The site we wanted to cover poses a mixed problem. It offers a broad aromatic surface, which wants to be buried, but it is ringed by arginines and bordered by a loop with exposed backbone, which want charged or polar partners. A binder must satisfy both at once. The target is a pyridoxamine 5'-phosphate oxidase family protein from Occultella.

Target sequence: MTGASAGRTGLAHAATCRLATTGRRTGRPHVVSVWFVLEGDTLFVLARGVGTDWVRNVQAQPAVEICYRQARLAGRARLVADEQESHRAQAAWFAKYSGRLAGPTEDSPDATVIAIDLDR

Starting binder sequence: SEFEEIINSKAVDDQEAIILKLIMNKFEYIMENGADEEAKEKLKEFIEEMIESAEEDLKDAFEEDDDKEKKKVLKKIIFFLENLLEKLDNN

Predicted structure:
Amino acid sequence: MTGASAGRTGLAHAATCRLATTGRRTGRPHVVSVWFVLEGDTLFVLARGVGTDWVRNVQAQPAVEICYRQARLAGRARLVADEQESHRAQAAWFAKYSGRLAGPTEDSPDATVIAIDLDR
Amino acid sequence: SEFEEIINSKAVDDQEAIILKLIMNKFEYIMENGADEEAKEKLKEFIEEMIESAEEDLKDAFEEDDDKEKKKVLKKIIFFLENLLEKLDNN
Repeated sequence: MTGASAGRTGLAHAATCRLATTGRRTGRPHVVSVWFVLEGDTLFVLARGVGTDWVRNVQAQPAVEICYRQARLAGRARLVADEQESHRAQAAWFAKYSGRLAGPTEDSPDATVIAIDLDR
Repeated sequence: SEFEEIINSKAVDDQEAIILKLIMNKFEYIMENGADEEAKEKLKEFIEEMIESAEEDLKDAFEEDDDKEKKKVLKKIIFFLENLLEKLDNN
């Protein structure tokens, strides 16, 4: 289990990881950096609805891969529909990246939350 | 401003915009309150991580022919962040 279990060491504290999706038009891997929070076996990423390519890719093919250092972690992406899960994911995401916010915090848009459930 | 142009670009997704706002808020706090070397080093590391991520995304965006606007905005982000690093070094 070197790729799955050992590969997660330090992932929760990493600033970014790489997300590989299947190109909806080409069928080829499409890799993007994501800013994420890891809660248990699920990564949460904030996204702008369906506007970006990787979000559209995961809607067409939810099987994805998280690449971190030498590890490749298979997972499945989903749009978070549950309001409480979305709220908790956003709060955790901000807690990870926010030290102090000096400006307004009430202008948060209705971000789409993408969850990536890692395979065992 | 350059920051406002970047933040309002449709090619910038929510995570990039939010991270950039966090960086700017912290940068402004540091510039207003004087030097705190630990805070400056942490912010510099965070900025460098975003630069590295944008550079990696530029490599991947180059393979897709419809990513012209994303490539342009990623270059603006990198340039903007490099200027912030320079200002932190001069403070």

The aromatics are the target's W35, W93, F94 and Y97; the arginines are R18, R48 and R100; the loop runs from L101 to A111. The binder is a small helical protein that meets them mostly through its second and third helices. Structures and outcomes alike are computed: each verdict on binding is a prediction drawn from how favorable a modelled interface looked, not a measurement. Each step is compared with the baseline, the best design so far.

## Step 1: F46S and E56Q

On the binder's helix 3, F46 lay against the target's W35 and Y97, while E56 only grazed R18 and S33. Carrying both mutations, the binder was predicted to be impaired in binding relative to the baseline, which stayed as it was. S46 kept only a marginal contact with R100, whereas Q56 settled against R18. A likely reason is that a small polar serine cannot replace phenylalanine's aromatic surface.

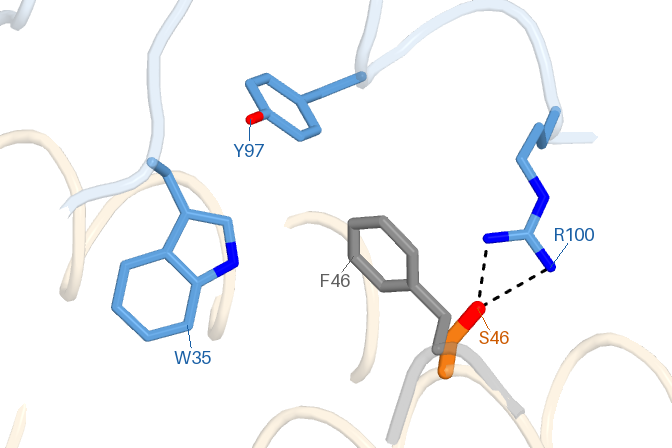
F46S, with the old side chain in gray, the new one in orange and the target's W35, Y97 and R100 in blue. Dashes in these pictures mark polar contacts in a single prediction; some don't hold up in repeat predictions, and the text doesn't count them.

## Step 2: V12W and Q15Y

V12, in the loop before helix 2, had no steady target contact. Q15, on helix 2, packed on W35 and hydrogen-bonded to its backbone. Introducing V12W and Q15Y lowered the predicted affinity by a large margin, so neither was kept. The binder shifted in its modelled pose, W12 found only a slight contact with R48, and Y15 lost its hold on W35. Perhaps the two bulkier aromatics did not fit the original arrangement.

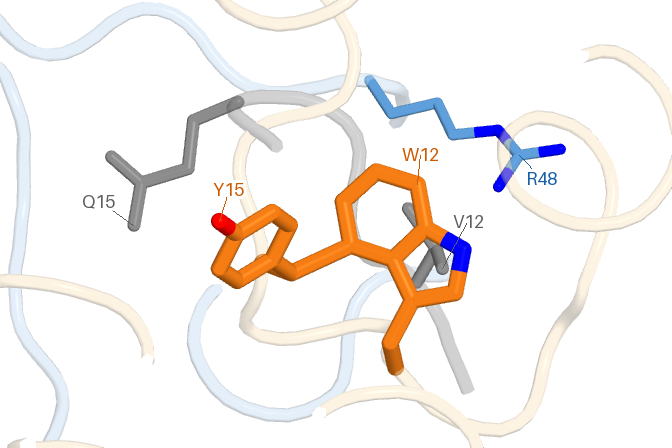
V12W and Q15Y near the target's R48, with the old binder laid onto the new pose.

## Step 3: I18L and F46I

I18, on helix 2, packed on the target's W93 and F94; F46 still covered W35 and Y97. It was the variant with I18L and F46I that was assessed here, and its predicted binding was about on par with the baseline, which was retained. The pose moved, taking L18 to L46 and R48, while I46 held both aromatics. Isoleucine is also greasy, which may be why that contact survived.

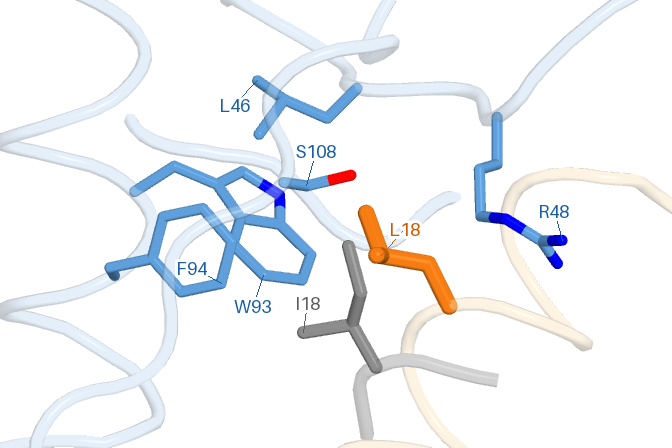
I18L, with the target's L46, R48, W93, F94 and S108.

## Step 4: M50V and S53V

Both positions sit on helix 3. M50 packed on the target's W35, and S53 made only light contact around T16, R18, S33 and W35. Introduce M50V and S53V, and what you got was a predicted decline in binding; the baseline stood. V50 still touched W35, and V53 packed on T16 and W35. Elsewhere, I19 lost Y97 and D57 lost a hydrogen bond to the backbone of S33. Those losses may have outweighed the added greasy contact.

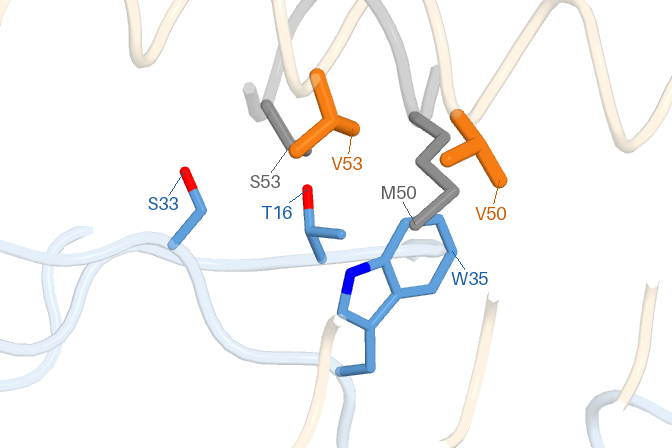
M50V and S53V, with the target's T16, S33 and W35.

## Step 5: E16N and K26E

Neither of these helix 2 residues had a steady target contact. The likely effect of E16N with K26E was that binding got stronger, a plain predicted gain, and both mutations were carried forward. N16 merely brushed W35. E26 packed on L101 and A102 and hydrogen-bonded to the backbone of A102 and G103, while nearby Y29 now packed on A102, G103 and P104. The new loop contacts at E26 offer a plausible reason, though the pair was not separated.

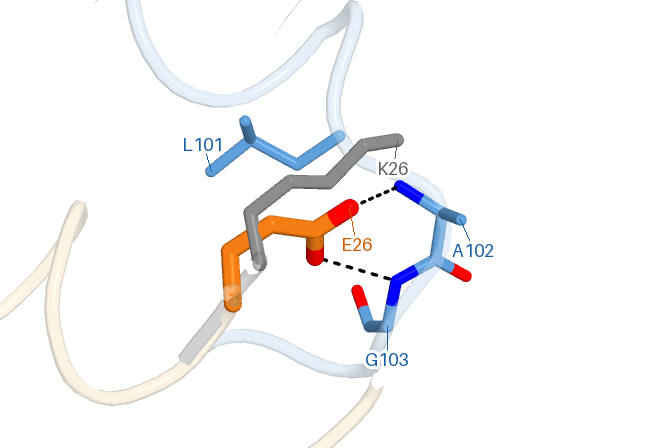
K26E, with the target's L101, A102 and G103.

## Step 6: D13E and K71M

In the new baseline, D13, in the loop before helix 2, hydrogen-bonded to the target's W54. K71, on helix 4, touched nothing steadily. According to the structural model, D13E with K71M increased binding to the target, and both joined the baseline. E13 packed on T52, M71 remained without steady contact, and L22 gained L101. Glutamate keeps aspartate's charge on a longer side chain, which may have helped it reach T52.

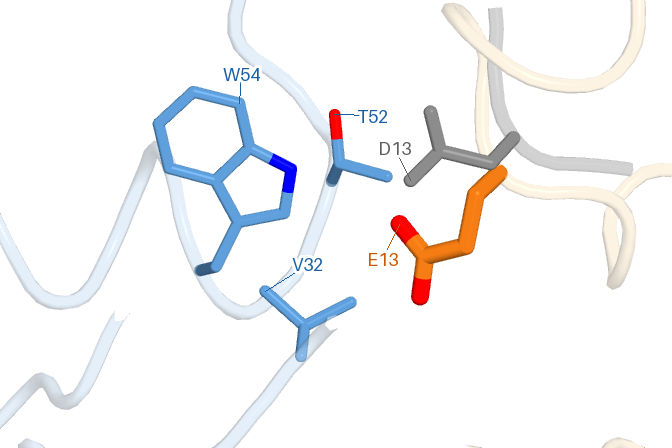
D13E, with the target's V32, T52 and W54.

## Step 7: D14L and L22M

D14, at the start of helix 2, packed on A47 and R48 and hydrogen-bonded to the backbone of R48 and G49. L22, further along, packed on F94 and L101. Carrying D14L and L22M, the binder was predicted to be essentially unchanged in binding, and the baseline was kept. L14 gave up the hydrogen bonds but added A111; M22 added Y97 and S98. E26 lost part of its loop contact, so gains and losses may have cancelled.

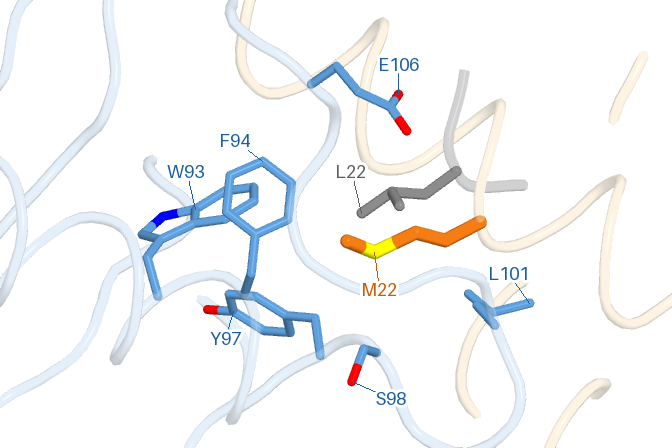
L22M, with the target's W93, F94, Y97, S98, L101 and E106.

## Step 8: V12I, D14L, E56K and D60S

D14L returned in new company. V12 still lacked a steady contact, while the helix 3 acids E56 and D60 both formed salt bridges with the target's R18. Introducing all four mutations raised the predicted affinity, and all four were carried forward. I12 grazed R48, L14 packed on A47, R48 and A111, K56 still packed on R18, and S60 hydrogen-bonded to it. Losing two salt bridges would not suggest a gain, and the contacts do not explain which mutation supplied it.

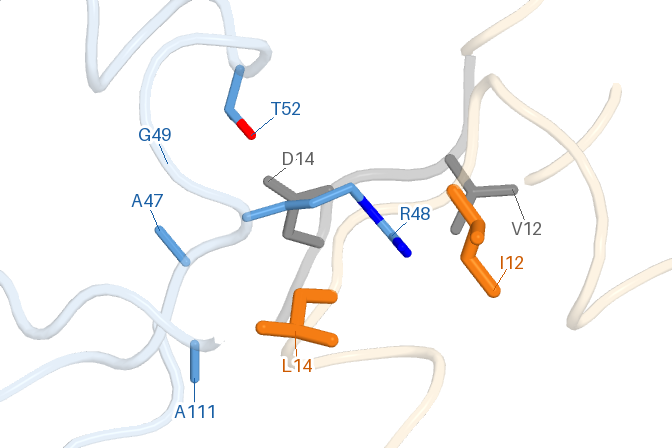
V12I and D14L, with the target's A47, R48, G49, T52 and A111.

## Step 9: I18V and S53A

I18 packed on W93 and F94. S53 hydrogen-bonded to S33 through its own backbone, not its side chain. It was the variant with I18V and S53A whose binding was assessed here, and it was predicted to be stronger than that of the baseline; both mutations were kept. V18 held both aromatics and added P109, and A53 kept its backbone hydrogen bond. L22 and E26 also gained contacts. The slimmer valine may simply have fitted better, but the pair was not separated.

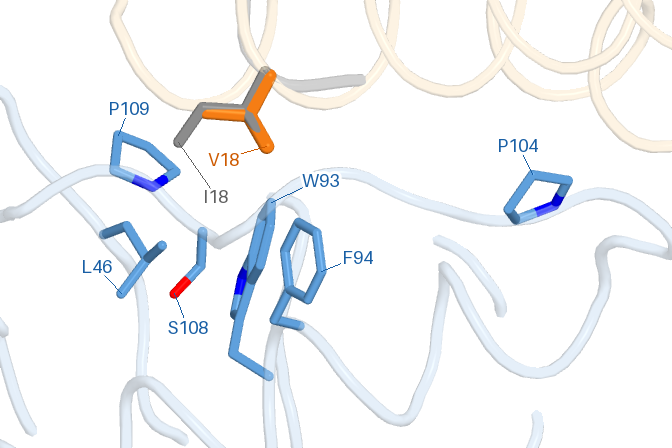
I18V, with the target's L46, W93, F94, P104, S108 and P109.

## Step 10: Y29W and A53G

Y29, on helix 2, packed on the target's A102, G103 and P104, and A53 hydrogen-bonded to S33 through its backbone. Introduce Y29W and A53G, and what you got was a predicted decline in binding; neither was kept. W29 touched only A102, and E26 lost its packing there too. G53 kept the backbone hydrogen bond. The thinner loop contact is a reasonable suspect.

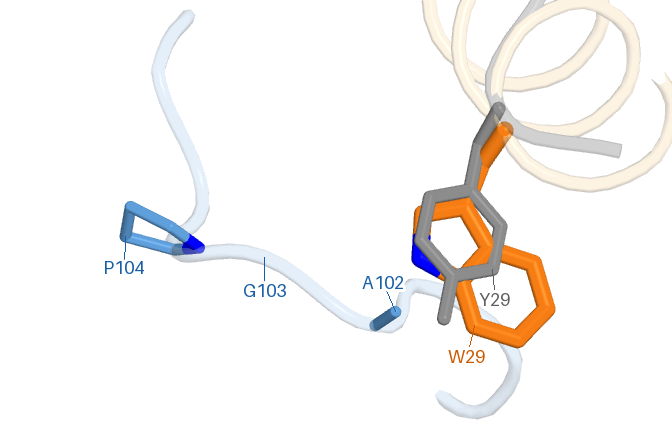
Y29W, with the target's A102, G103 and P104.

## Step 11: L22W and M50L

L22 now packed on F94, Y97, L101 and T105, and M50 on W35. The likely effect of L22W with M50L was that binding got much weaker, and the baseline stayed. W22 lost F94 and T105 while picking up S98; L50 still covered W35. V18 lost P109 and E26 lost some of its loop contacts. Tryptophan's bulk may have disturbed its neighbours.

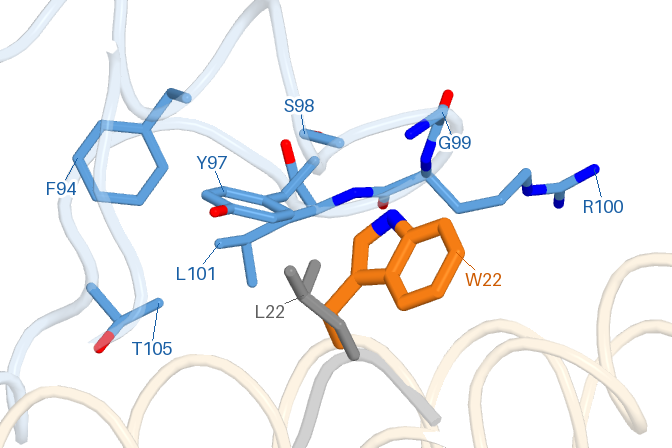
L22W, with the target's F94, Y97, S98, G99, R100, L101 and T105.

## Step 12: M50F and K56R

M50 packed on the target's W35 and K56 on R18. According to the structural model, M50F with K56R decreased binding to the target, so the baseline was unchanged. Both new residues kept those contacts, and Q15 even gained V34, but Y29 lost A102. The contacts give no clear reason for the decline.

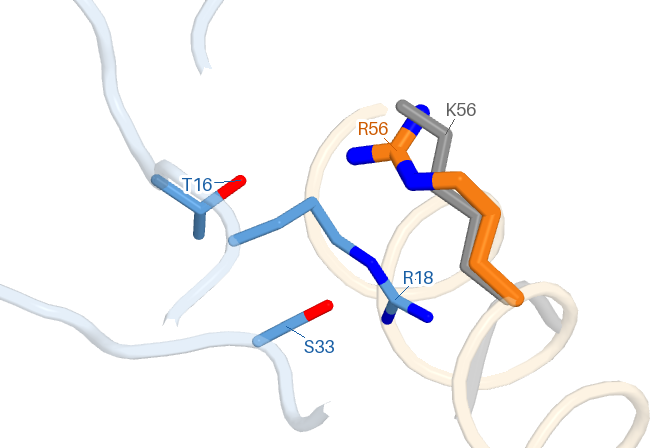
K56R, with the target's T16, R18 and S33.

## Step 13: V18I and E26S

V18 packed on W93, F94 and P109; E26 packed on L101 and A102 and hydrogen-bonded to the backbone of A102 and G103. Carrying V18I and E26S, the binder was predicted to be roughly unchanged in binding, and the baseline held. I18 kept all three contacts. S26 kept L101 and the hydrogen bond to A102 but lost the rest, consistent with a shorter side chain that is still polar.

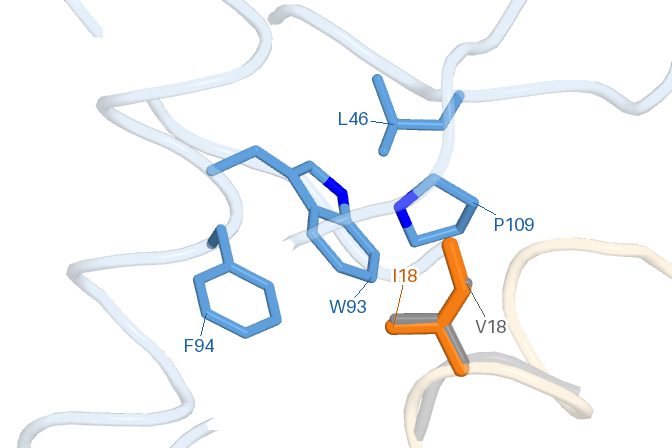
V18I, with the target's L46, W93, F94 and P109.

## Step 14: E13K, V18A, M50L and A53R

E13 packed on T52 and hydrogen-bonded to W54, V18 covered its hydrophobic patch, M50 met W35, and A53 gave its backbone hydrogen bond to S33. Introducing these four mutations lowered the predicted affinity by a large margin, and none was kept. The model could not place this variant reliably, so no new contacts can be read. Reversed charge, lost greasy surface and added bulk are all candidates, and nothing here separates them.

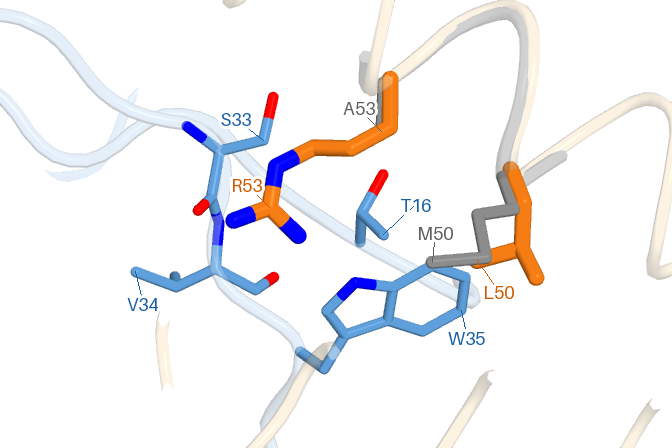
M50L and A53R, with the variant laid onto the earlier design's pose beside the target's T16, S33, V34 and W35.

## Step 15: L22M, E45R, F46T and K56R

L22 packed on F94, Y97, L101 and T105, and F46 on W35, Y97, R100 and L101. E45 only skimmed R100, while K56 lay on R18. It was this fourfold variant whose binding was assessed here, and it was predicted to be weaker than that of the baseline, which remained. M22 exchanged L101 and T105 for A102, T46 barely met W35, R45 touched nothing steadily, and R56 sat near R18's like charge. The shrunken contact at position 46 probably contributed.

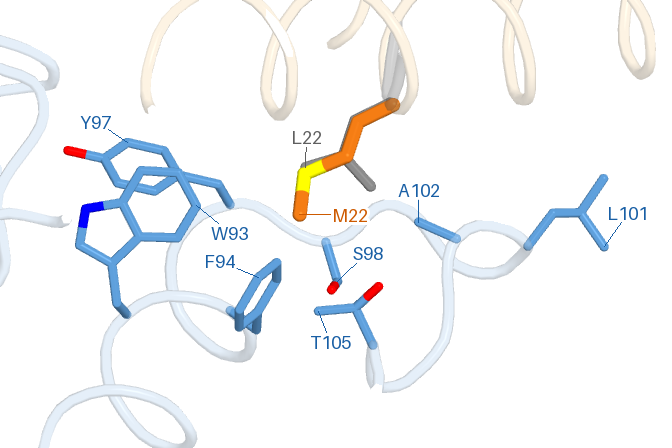
L22M, with the target's W93, F94, Y97, S98, L101, A102 and T105.

## Step 16: Q15M and E26L

Q15 packed on W35 and hydrogen-bonded to the backbone of S33 and W35; E26 held the loop as before. Introduce Q15M and E26L, and what you got was a large predicted decline in binding, so the baseline stood. M15 packed on W35, L46 and W93, and L26 on L101 alone, but the hydrogen bonds at both positions were gone. Neither new side chain can form them, a likely reason for the loss.

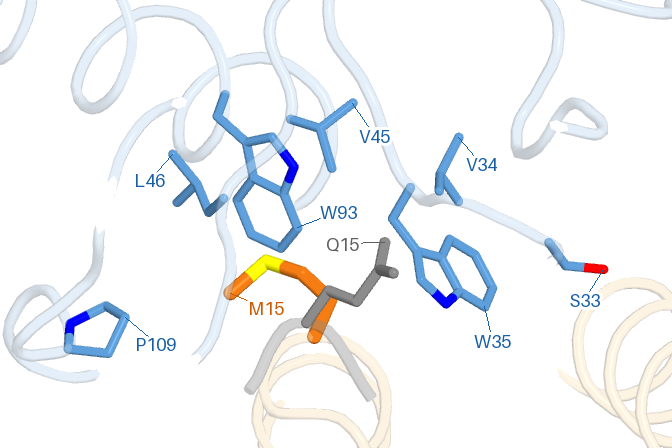
Q15M, with the target's S33, V34, W35, V45, L46, W93 and P109.

## Step 17: L22F and Y29H

L22 and Y29 were both packed as in the baseline, L22 against F94, Y97, L101 and T105, and Y29 against A102, G103 and P104. The likely effect of L22F with Y29H was that binding got weaker, and the baseline was retained. F22 kept F94 and Y97 and added S98, but lost L101 and T105; H29 had no steady contact. Less cover over the loop may be the reason.

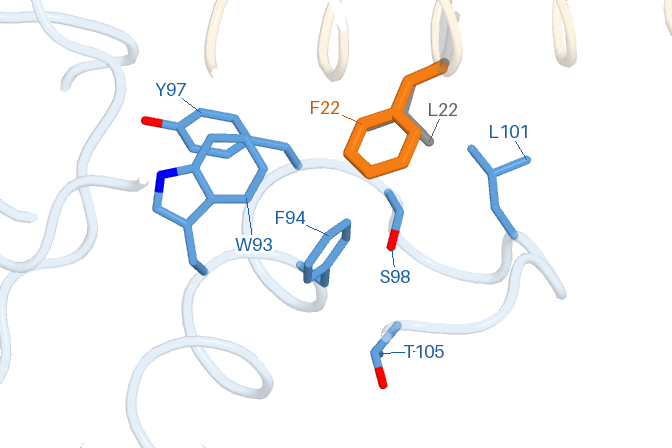
L22F, with the target's W93, F94, Y97, S98, L101 and T105.

## The best design

The overall best was the design from step 9, predicted to bind far more strongly than the start. It carries V12I, D13E, D14L, E16N, I18V, K26E, S53A, E56K, D60S and K71M.

Final binder sequence: SEFEEIINSKAIELQNAVILKLIMNEFEYIMENGADEEAKEKLKEFIEEMIEAAEKDLKSAFEEDDDKEKMKVLKKIIFFLENLLEKLDNN

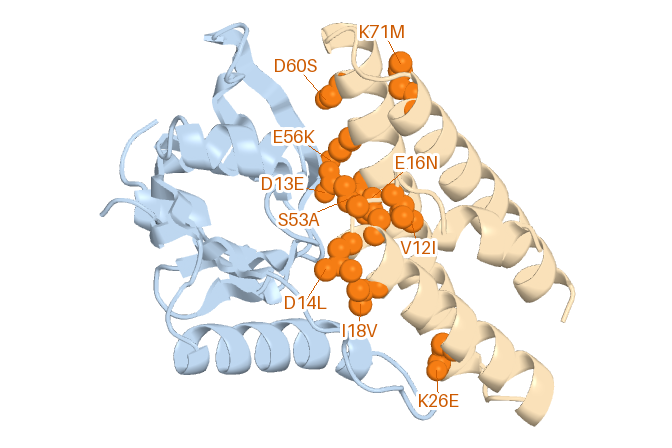
The whole final complex, with the target in pale blue, the binder in pale orange and the side chains that differ from the start as orange spheres.

## What this target wants from a binder

The predictions favor a greasy core over the target's aromatics. Position 18 suits a branched, medium-sized side chain, valine or isoleucine. Position 22 favors leucine: methionine was neutral once, while tryptophan and phenylalanine came with losses. Position 46 wants real hydrophobic surface, with phenylalanine kept, isoleucine tolerated, and serine and threonine both found in weaker variants. No replacement for M50 came with a gain, though each was tested alongside other mutations.

Around that core, polar groups matter. Q15 is best left able to hydrogen-bond to the strand backbone. Position 26 favors a polar side chain facing the loop, glutamate above all, with Y29 packed beside it. Position 13 favors an acid near T52 and W54, and D57 keeps a salt bridge with R18. Position 53 favors something small, with alanine the best seen.

What to avoid, as far as paired mutations allow us to say, is extra bulk at 15 or 22, small polar residues at 46, and a greasy residue at 26. Positions 56 and 60 counsel humility: they gave up salt bridges to R18 within a variant predicted to improve.